Client: My target is the PqqA binding protein from Acetobacteraceae: MSDAPVFVTESSVLAFARGYRLQHDRVRDVWLIQAPEKAFVTEGTAPHILRLVDGERSVGSLIDELARRFSAPREIIASDVLALLSDLTAKGVLRA

My starting design is a nanobody: QVQLVETGGGLVQAGGSLRLSCAASGNISSIKYMGWFRQAPGKQRELVAAISSDGRTEYADSVKGRFTISRDNTKGSVYLQMNSLKPEDTAVYYCAAFSKERYLNFTSYWGRGTQVTVSS

The two are predicted to dock like this:
């Protein structure tokens, strides 16, 4: 199976796949994606996106909240959100 | 570094028009989006209009059909044509520019703002 991106849309409702979760490392003050056999450090603003992935809100609603939070044009937020969530969905970290 | 200078604010009667201008200077090659935000007293700053470097536009619902954002394709300047102005458009209008680094890690630059007052 190729690593090509899976198309996530703004209507998508995503959750962490079985065995994956977002976890806070309080000692380092960083957010990790905990996988079954290892953990991946998230950096920059990715934790802000991932903390809103709850299996209930649509990606569009998530984008709206972040655009307000960062006082930025919606498109710049949407571009980053869709890229990250599509990548993680293609890698099996997130599921629809 | 990017500096933004707004001009064109002022007092206008309801139904009137104003044109805001924003000139960008400095390292403007990295700027992917420019636009206008506004803040009325006691309210949160809100997006009014934005335009990408390749011409895509975005408008707040409250201004669609009345305001038009445009840019000079060679200078990094942006303009906001405001028609059919209403008292609720009264606010300080800020020019903003955004460079894109990675994910939500972008740098934003802001002008000092220009007052627009719409009298009834």
């Amino acid at each position: 199976m190729s690593d090509a991106p899976v198309f996530v849309t703004e209507s998508s409702v995503l959750a962490f796949a079985r065995g994956y979760r977002l976890q806070h490392d309080r000692v380092r003050d960083v957010w990790l994606i905990q996988a079954p056999e290892k953990a991946f450090v998230t950096e920059g603003t990715a934790p802000h996106i991932l903390r809103l992935v709850d299996g209930e809100r649509s990606v569009g609603s998530l984008i709206d909240e972040l655009a307000r939070r960062f006082s930025a044009p919606r498109e710049i937020i949407a571009s980053d959100v869709l890229a990250l969530l599509s990548d993680l969905t293609a890698k099996g970290v997130l599921r629809a | 570094q990017v500096q933004l200078v707004e001009t064109g604010g002022g007092l206008v009667q309801a139904g009137g028009s104003l044109r805001l201008s924003c000139a960008a200077s400095g390292n403007i090659s990295s700027i992917k989006y420019m636009g206008w935000f506004r803040q009325a007293p006691g309210k949160q700053r809100e997006l009014v209009a934005a335009i990408s470097s390749d011409g895509r536009t975005e408008y707040a619902d409250s201004v669609k059909g009345r305001f038009t954002i445009s840019r000079d394709n060679t200078k990094g300047s942006v303009y906001l044509q405001m028609n059919s102005l209403k008292p609720e458009d009264t606010a300080v209008y800020y020019c903003a520019a955004f460079s894109k680094e990675r994910y939500l890690n972008f740098t934003s630059y802001w002008g000092r703002g220009t007052q627009v007052t719409v009298s009834s």

How does it sit?

Consultant: The structures are computed, as is every verdict on whether a change strengthens, weakens or preserves binding; nothing is measured. Numbering runs sequentially along each chain, with no antibody scheme.

The nanobody covers a target loop, S71 to P73, and the helix after it. Binder F37, A50 and F98 lie against the loop, while Y33 and F106 reach the helix at target I76. Binder R56 and K100 form salt bridges with target E75 and D80. In CDR3, L104 hydrogen-bonds through its backbone to target D80 and to T45, on another helix.

Client: Good or bad for binding: K100T with N105Y?

Consultant: Bad, by prediction. Binder K100 pairs with target D80 and hydrogen-bonds to S79, while N105 only grazes target T45. Threonine is short and uncharged, so it cannot keep the salt bridge. The variant has no reliable pose, though, and either substitution could be responsible.

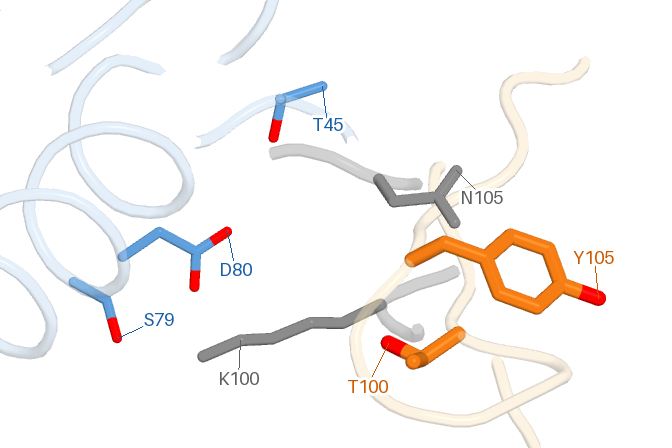
N105Y and K100T laid onto the earlier pose near target T45, S79 and D80, with old side chains gray, new ones orange and target residues blue. Throughout, dashed lines are the polar contacts of just the one model drawn; the text follows the consensus of the predictions, so the two can differ.

Client: Is combining A50V, Y103N and F106S bad news?

Consultant: Yes, very bad news in the model. Binder A50 rests on target P73, Y103 on L84, and F106 on A72, I76 and I77. Trading aromatic rings for small polar groups plausibly strips away hydrophobic contact, but the new placement is too uncertain to tell.

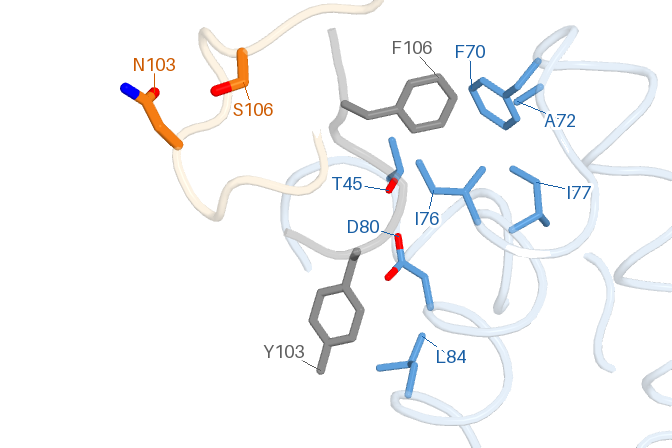
F106S and Y103N laid onto the earlier pose, with target A72, I76, I77 and L84.

Client: Is binding diminished in the variant with E58Q and R102S?

Consultant: Yes, it is predicted to drop sharply. Binder E58, in CDR2, lies against target P73 and R74 and hydrogen-bonds to the R74 backbone; R102 only brushes target D80. Both substitutions remove a charge, but no dependable pose shows which matters.

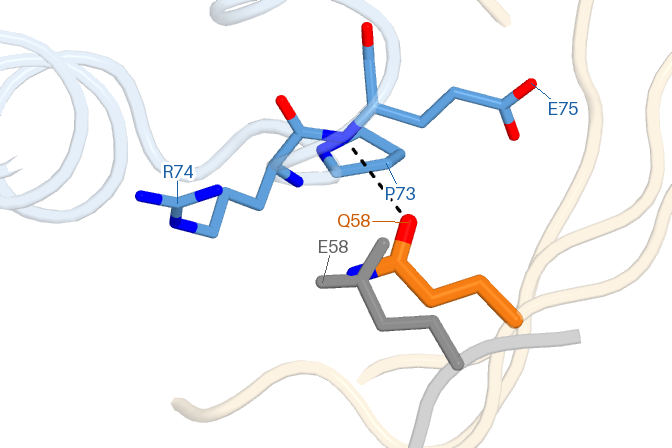
E58Q beside target P73, R74 and E75.

Client: I need something at least as good as the best design so far. Does F98I with F106L clear that bar?

Consultant: No, it is predicted to fall far short. These CDR3 phenylalanines cover target A72, P73, I76 and I77 between them. The replacements remain hydrophobic, so ring size and shape may matter, although the variant cannot be placed with confidence.

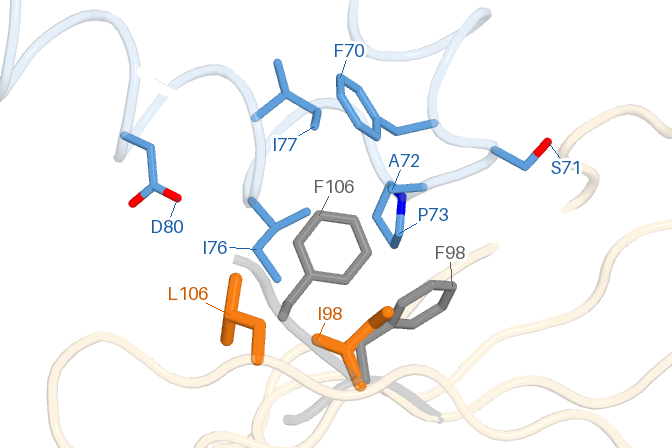
F106L and F98I laid onto the earlier pose, with target A72, P73, I76 and I77.

Client: R56N with K100Y: good or bad?

Consultant: Bad, as computed. This removes the charges that pair with target E75 and D80. No convincing pose emerges to show whether the new side chains offer anything in return.

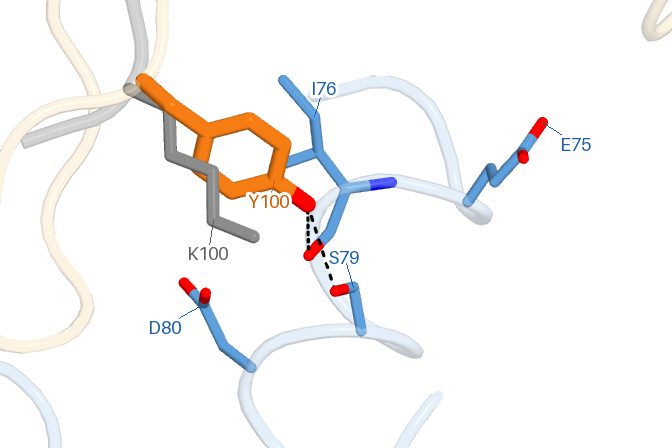
K100Y near target I76, S79 and D80.

Client: Does A50L with Y103R spell trouble?

Consultant: Yes, predicted binding weakens. Leucine may crowd target P73 where binder A50 fits, and arginine puts a charge where Y103 meets the hydrophobic target L84. Both are guesses, since the pose is unresolved.

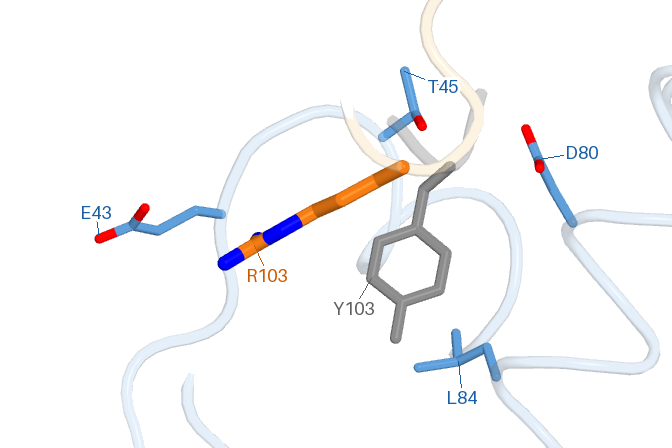
Y103R laid onto the earlier pose, near target E43, D80 and L84.

Client: Do K32Q, Y103F and N105R together diminish binding?

Consultant: No, they are predicted to enhance it, and this becomes the best design so far. Binder Y103 rests on target L84; without the hydroxyl, F103 also lies against D80 and A83. R105 skims target G44, T45 and D80, and binder F98 gains contact with target S71. Position 32, in CDR1, has no consistent contact either way. Broader packing may explain the gain, but the credit belongs to the set.

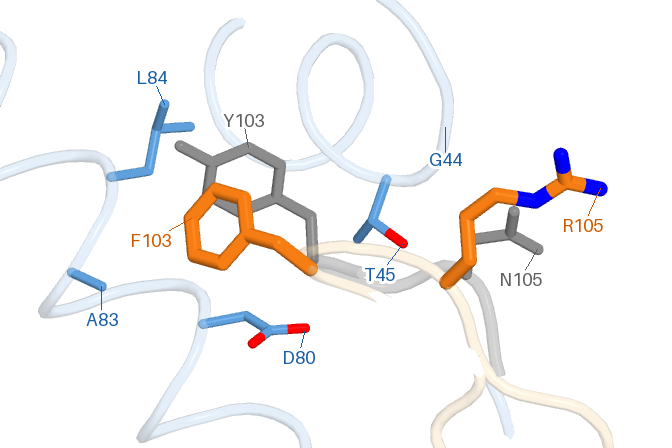
Y103F and N105R with target G44, T45, D80, A83 and L84.

Client: Does a variant with R56Q, L104F and F106L measure up to that design?

Consultant: No, it falls short in the prediction. Q56 loses the salt bridge to target E75. F104 reaches target A83 and L84 but gives up the backbone hydrogen bond to D80, and binder F103 leaves A83. L106 holds target I76 but loses A72 and I77. A new salt bridge from binder R105 to target E43 apparently cannot compensate.

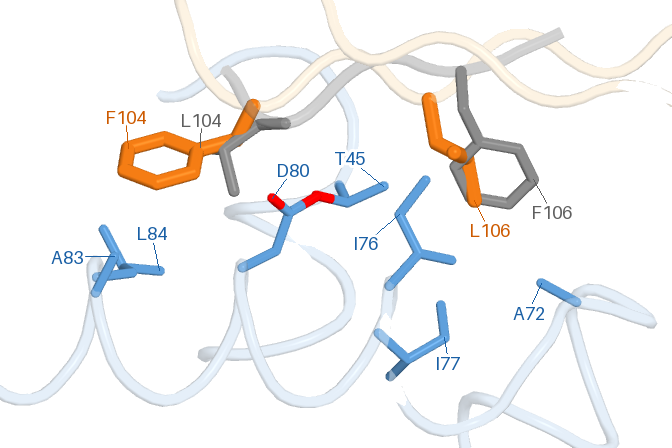
L104F and F106L with target T45, I76, D80, A83 and L84.

Client: Good or bad: F98M with L104I?

Consultant: Very bad, the model says. Methionine removes the ring lying on target S71 to P73. Isoleucine branches close to the backbone, which might disturb the hydrogen bonds from binder 104 to target T45 and D80. No trustworthy pose is available to check this.

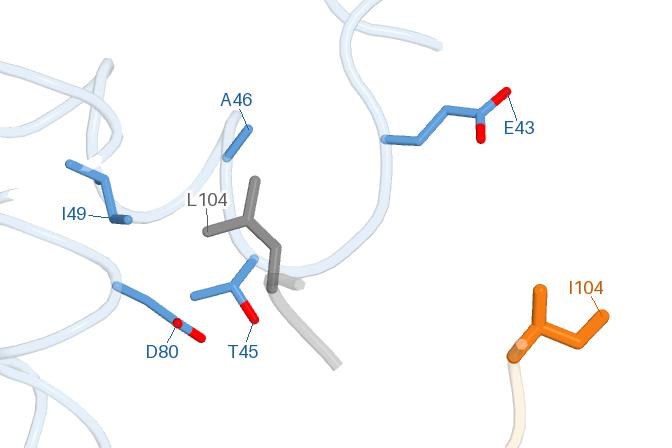
L104I laid onto the earlier pose, near target T45, A46 and D80.

Client: Is F103I with L104G bad news?

Consultant: No, it is predicted to be neither good nor bad, so the best design so far stays. I103 keeps only target A83. G104 loses the leucine's packing but still hydrogen-bonds through its backbone to target T45 and D80. That suggests the backbone does much of the work at 104. An unfavorable approach of binder E58 to target E75 also disappears, perhaps offsetting the lost packing.

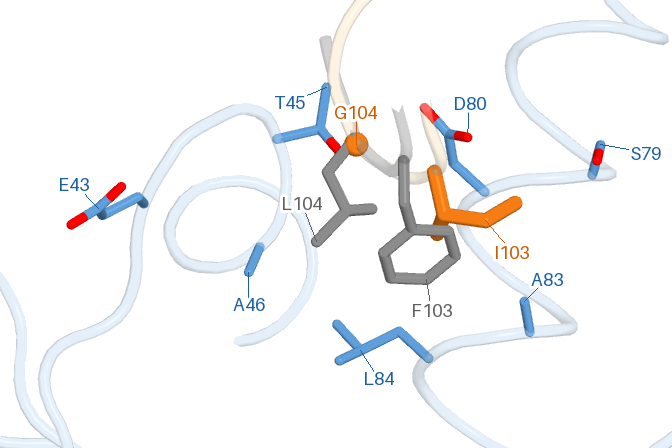
L104G and F103I with target T45, D80, A83 and L84.

Client: Is binding diminished by R56H with F106Y?

Consultant: No, it is modelled as about level, and neither is carried forward. H56 replaces the salt bridge to target E75 with a hydrogen bond. Y106 keeps a ring on target I76 and loses A72 and I77, but hydrogen-bonds to D80 and the I76 backbone. The gains and losses seem to balance.

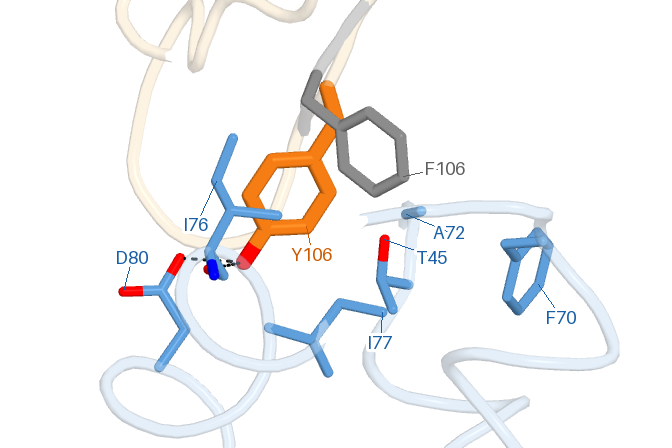
F106Y with target A72, I76, I77 and D80.

Client: Does Y33M with T107I at least match the best design so far?

Consultant: Yes, it is predicted to surpass it, and both substitutions stay. M33, in CDR1, touches target P73, E75 and I76, just as the tyrosine does. Binder 107 makes no lasting contact before or after. The contacts don't explain this gain.

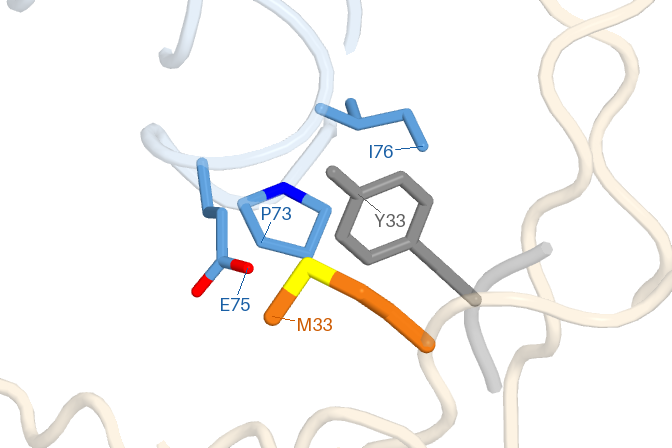
Y33M against target P73, E75 and I76.

Client: Are F98V and L104D together good or bad?

Consultant: Very bad, by prediction, with no credible pose. Valine is much smaller than binder F98, which now spans target S71 to P73 and I76. Aspartate at 104 would bring a negative charge beside target D80. Either lost packing or repulsion could be the cause.

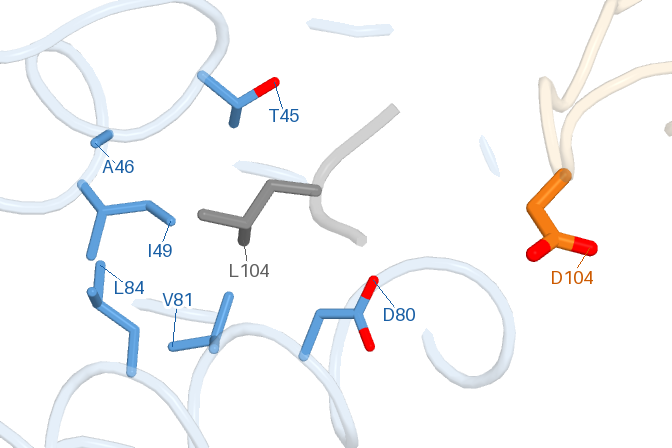
L104D laid onto the earlier pose, near target T45, D80 and L84.

Client: Is K100L with L104H bad news?

Consultant: No, the prediction is good news, and this is now the best design so far. L100 exchanges the salt bridge with target D80 for packing on I76 and D80. H104 keeps backbone bonding to target T45, hydrogen-bonds to D80 and reaches L84. Meanwhile binder F98 leaves target I76, and F103 leaves D80 and A83. The salt bridge is thus dispensable here, perhaps because histidine gives D80 a polar partner, though the two substitutions can't be judged apart.

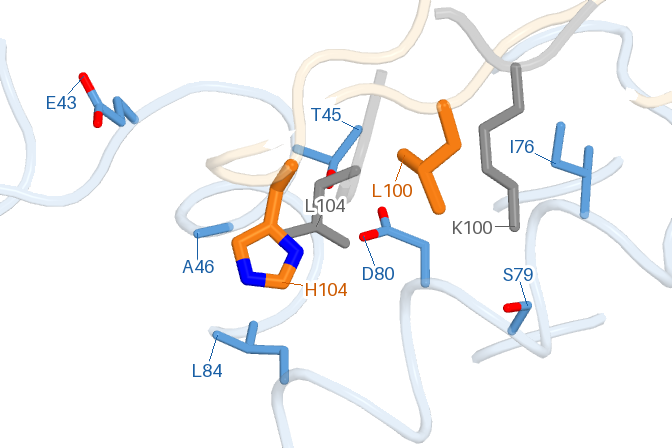
L104H and K100L with target T45, I76, D80 and L84.

Client: Do E58D, S99Y and F106W diminish binding?

Consultant: Yes, severely in the model. The shorter D58 may miss the target R74 and E75 backbone that E58 bonds to. Y99 adds bulk where serine grazes target I76, and W106 may overfill the space among target T45, A72, I76 and I77. The pose is too uncertain to separate these ideas.

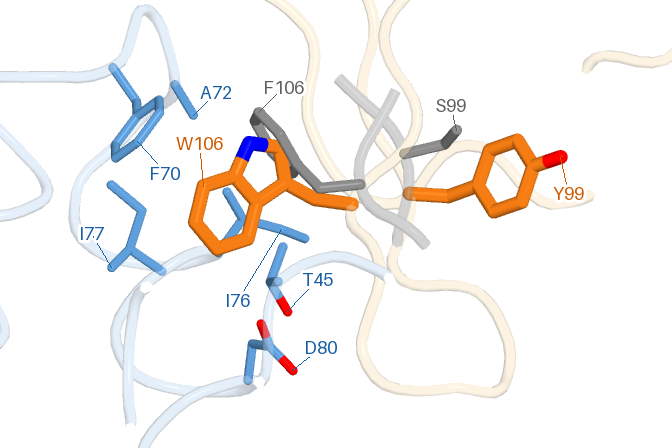
F106W and S99Y with target T45, A72, I76 and I77.

Client: Does F98W with F103N clear the bar?

Consultant: No, it is computed to fall far short, and the nanobody sits differently. W98 leaves target A72 and P73 to lie on I76 and hydrogen-bond to D80. Binder F103 now rests on target E43, whereas N103 finds no steady partner. The new contacts apparently don't replace the original fit.

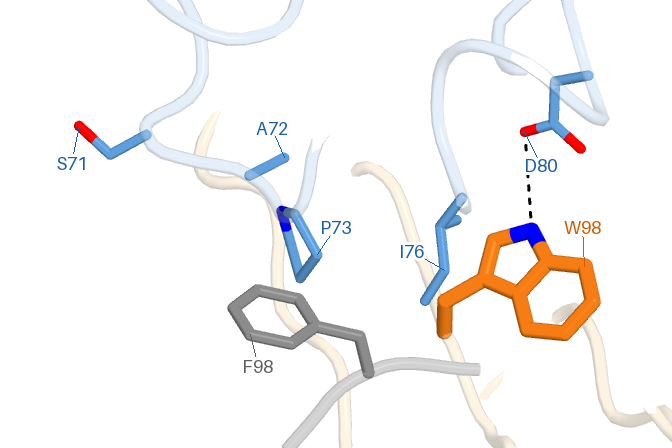
F98W with target A72, P73, I76 and D80.

Client: Good or bad for binding: Q32K with R56S?

Consultant: Neither, by prediction, so the best design so far stands. Binder 32 now touches target I76 as either glutamine or lysine. S56 hydrogen-bonds to target E75 in place of the salt bridge, and binder F106 loses target I77. A neutral partner for E75 seems sufficient here.

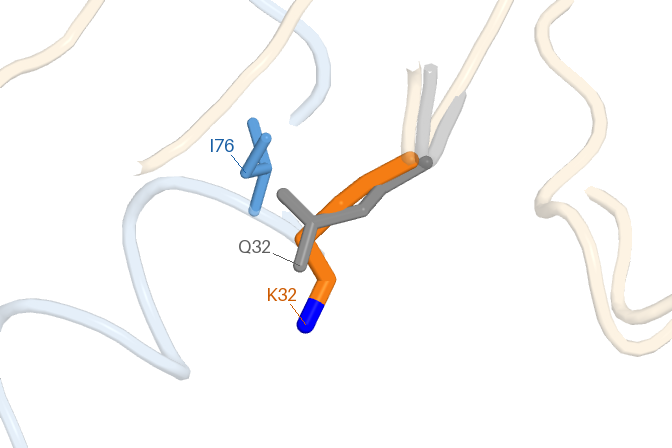
Q32K beside target I76.

Client: Which design is best overall?

Consultant: The one carrying K32Q, Y33M, K100L, Y103F, L104H, N105R and T107I. It is predicted to bind far better than the start, with moderate confidence in its interface: QVQLVETGGGLVQAGGSLRLSCAASGNISSIQMMGWFRQAPGKQRELVAAISSDGRTEYADSVKGRFTISRDNTKGSVYLQMNSLKPEDTAVYYCAAFSLERFHRFISYWGRGTQVTVSS

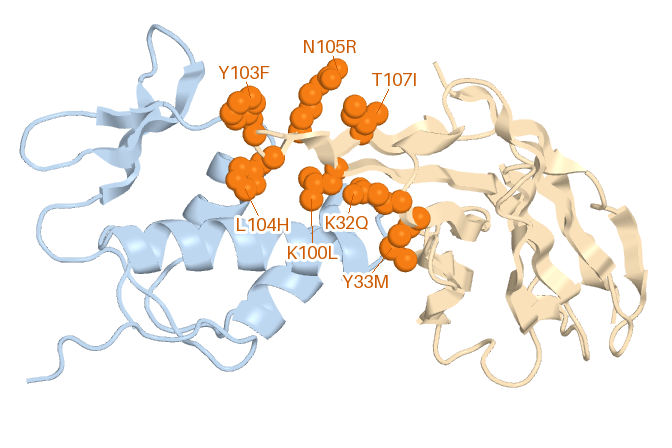
The final complex, with the target pale blue, the binder pale orange and side chains that differ from the start as orange spheres.

Client: What does this target want from a binder?

Consultant: The predictions favor hydrophobic cover over target A72, P73, I76 and I77, supplied by binder M33, F37, A50, F98, L100 and F106. They favor phenylalanine at 98 and a ring of about that size at 106, where tyrosine is tolerated.

Around that patch they favor polar partners: E58 for the target backbone at R74 and E75, a side chain at 56 that bonds to target E75, charged or not, and a residue at 104 whose backbone reaches target T45. Histidine there also bonds to target D80, and appears with L100 in the best design.

They disfavor variants that replace F98 or E58, enlarge A50, put leucine, serine or tryptophan at 106, make 103 asparagine or arginine, or set an acid at 104 beside target D80. Every substitution comes with others, so these are patterns across combinations, and whether any design really binds is unknown.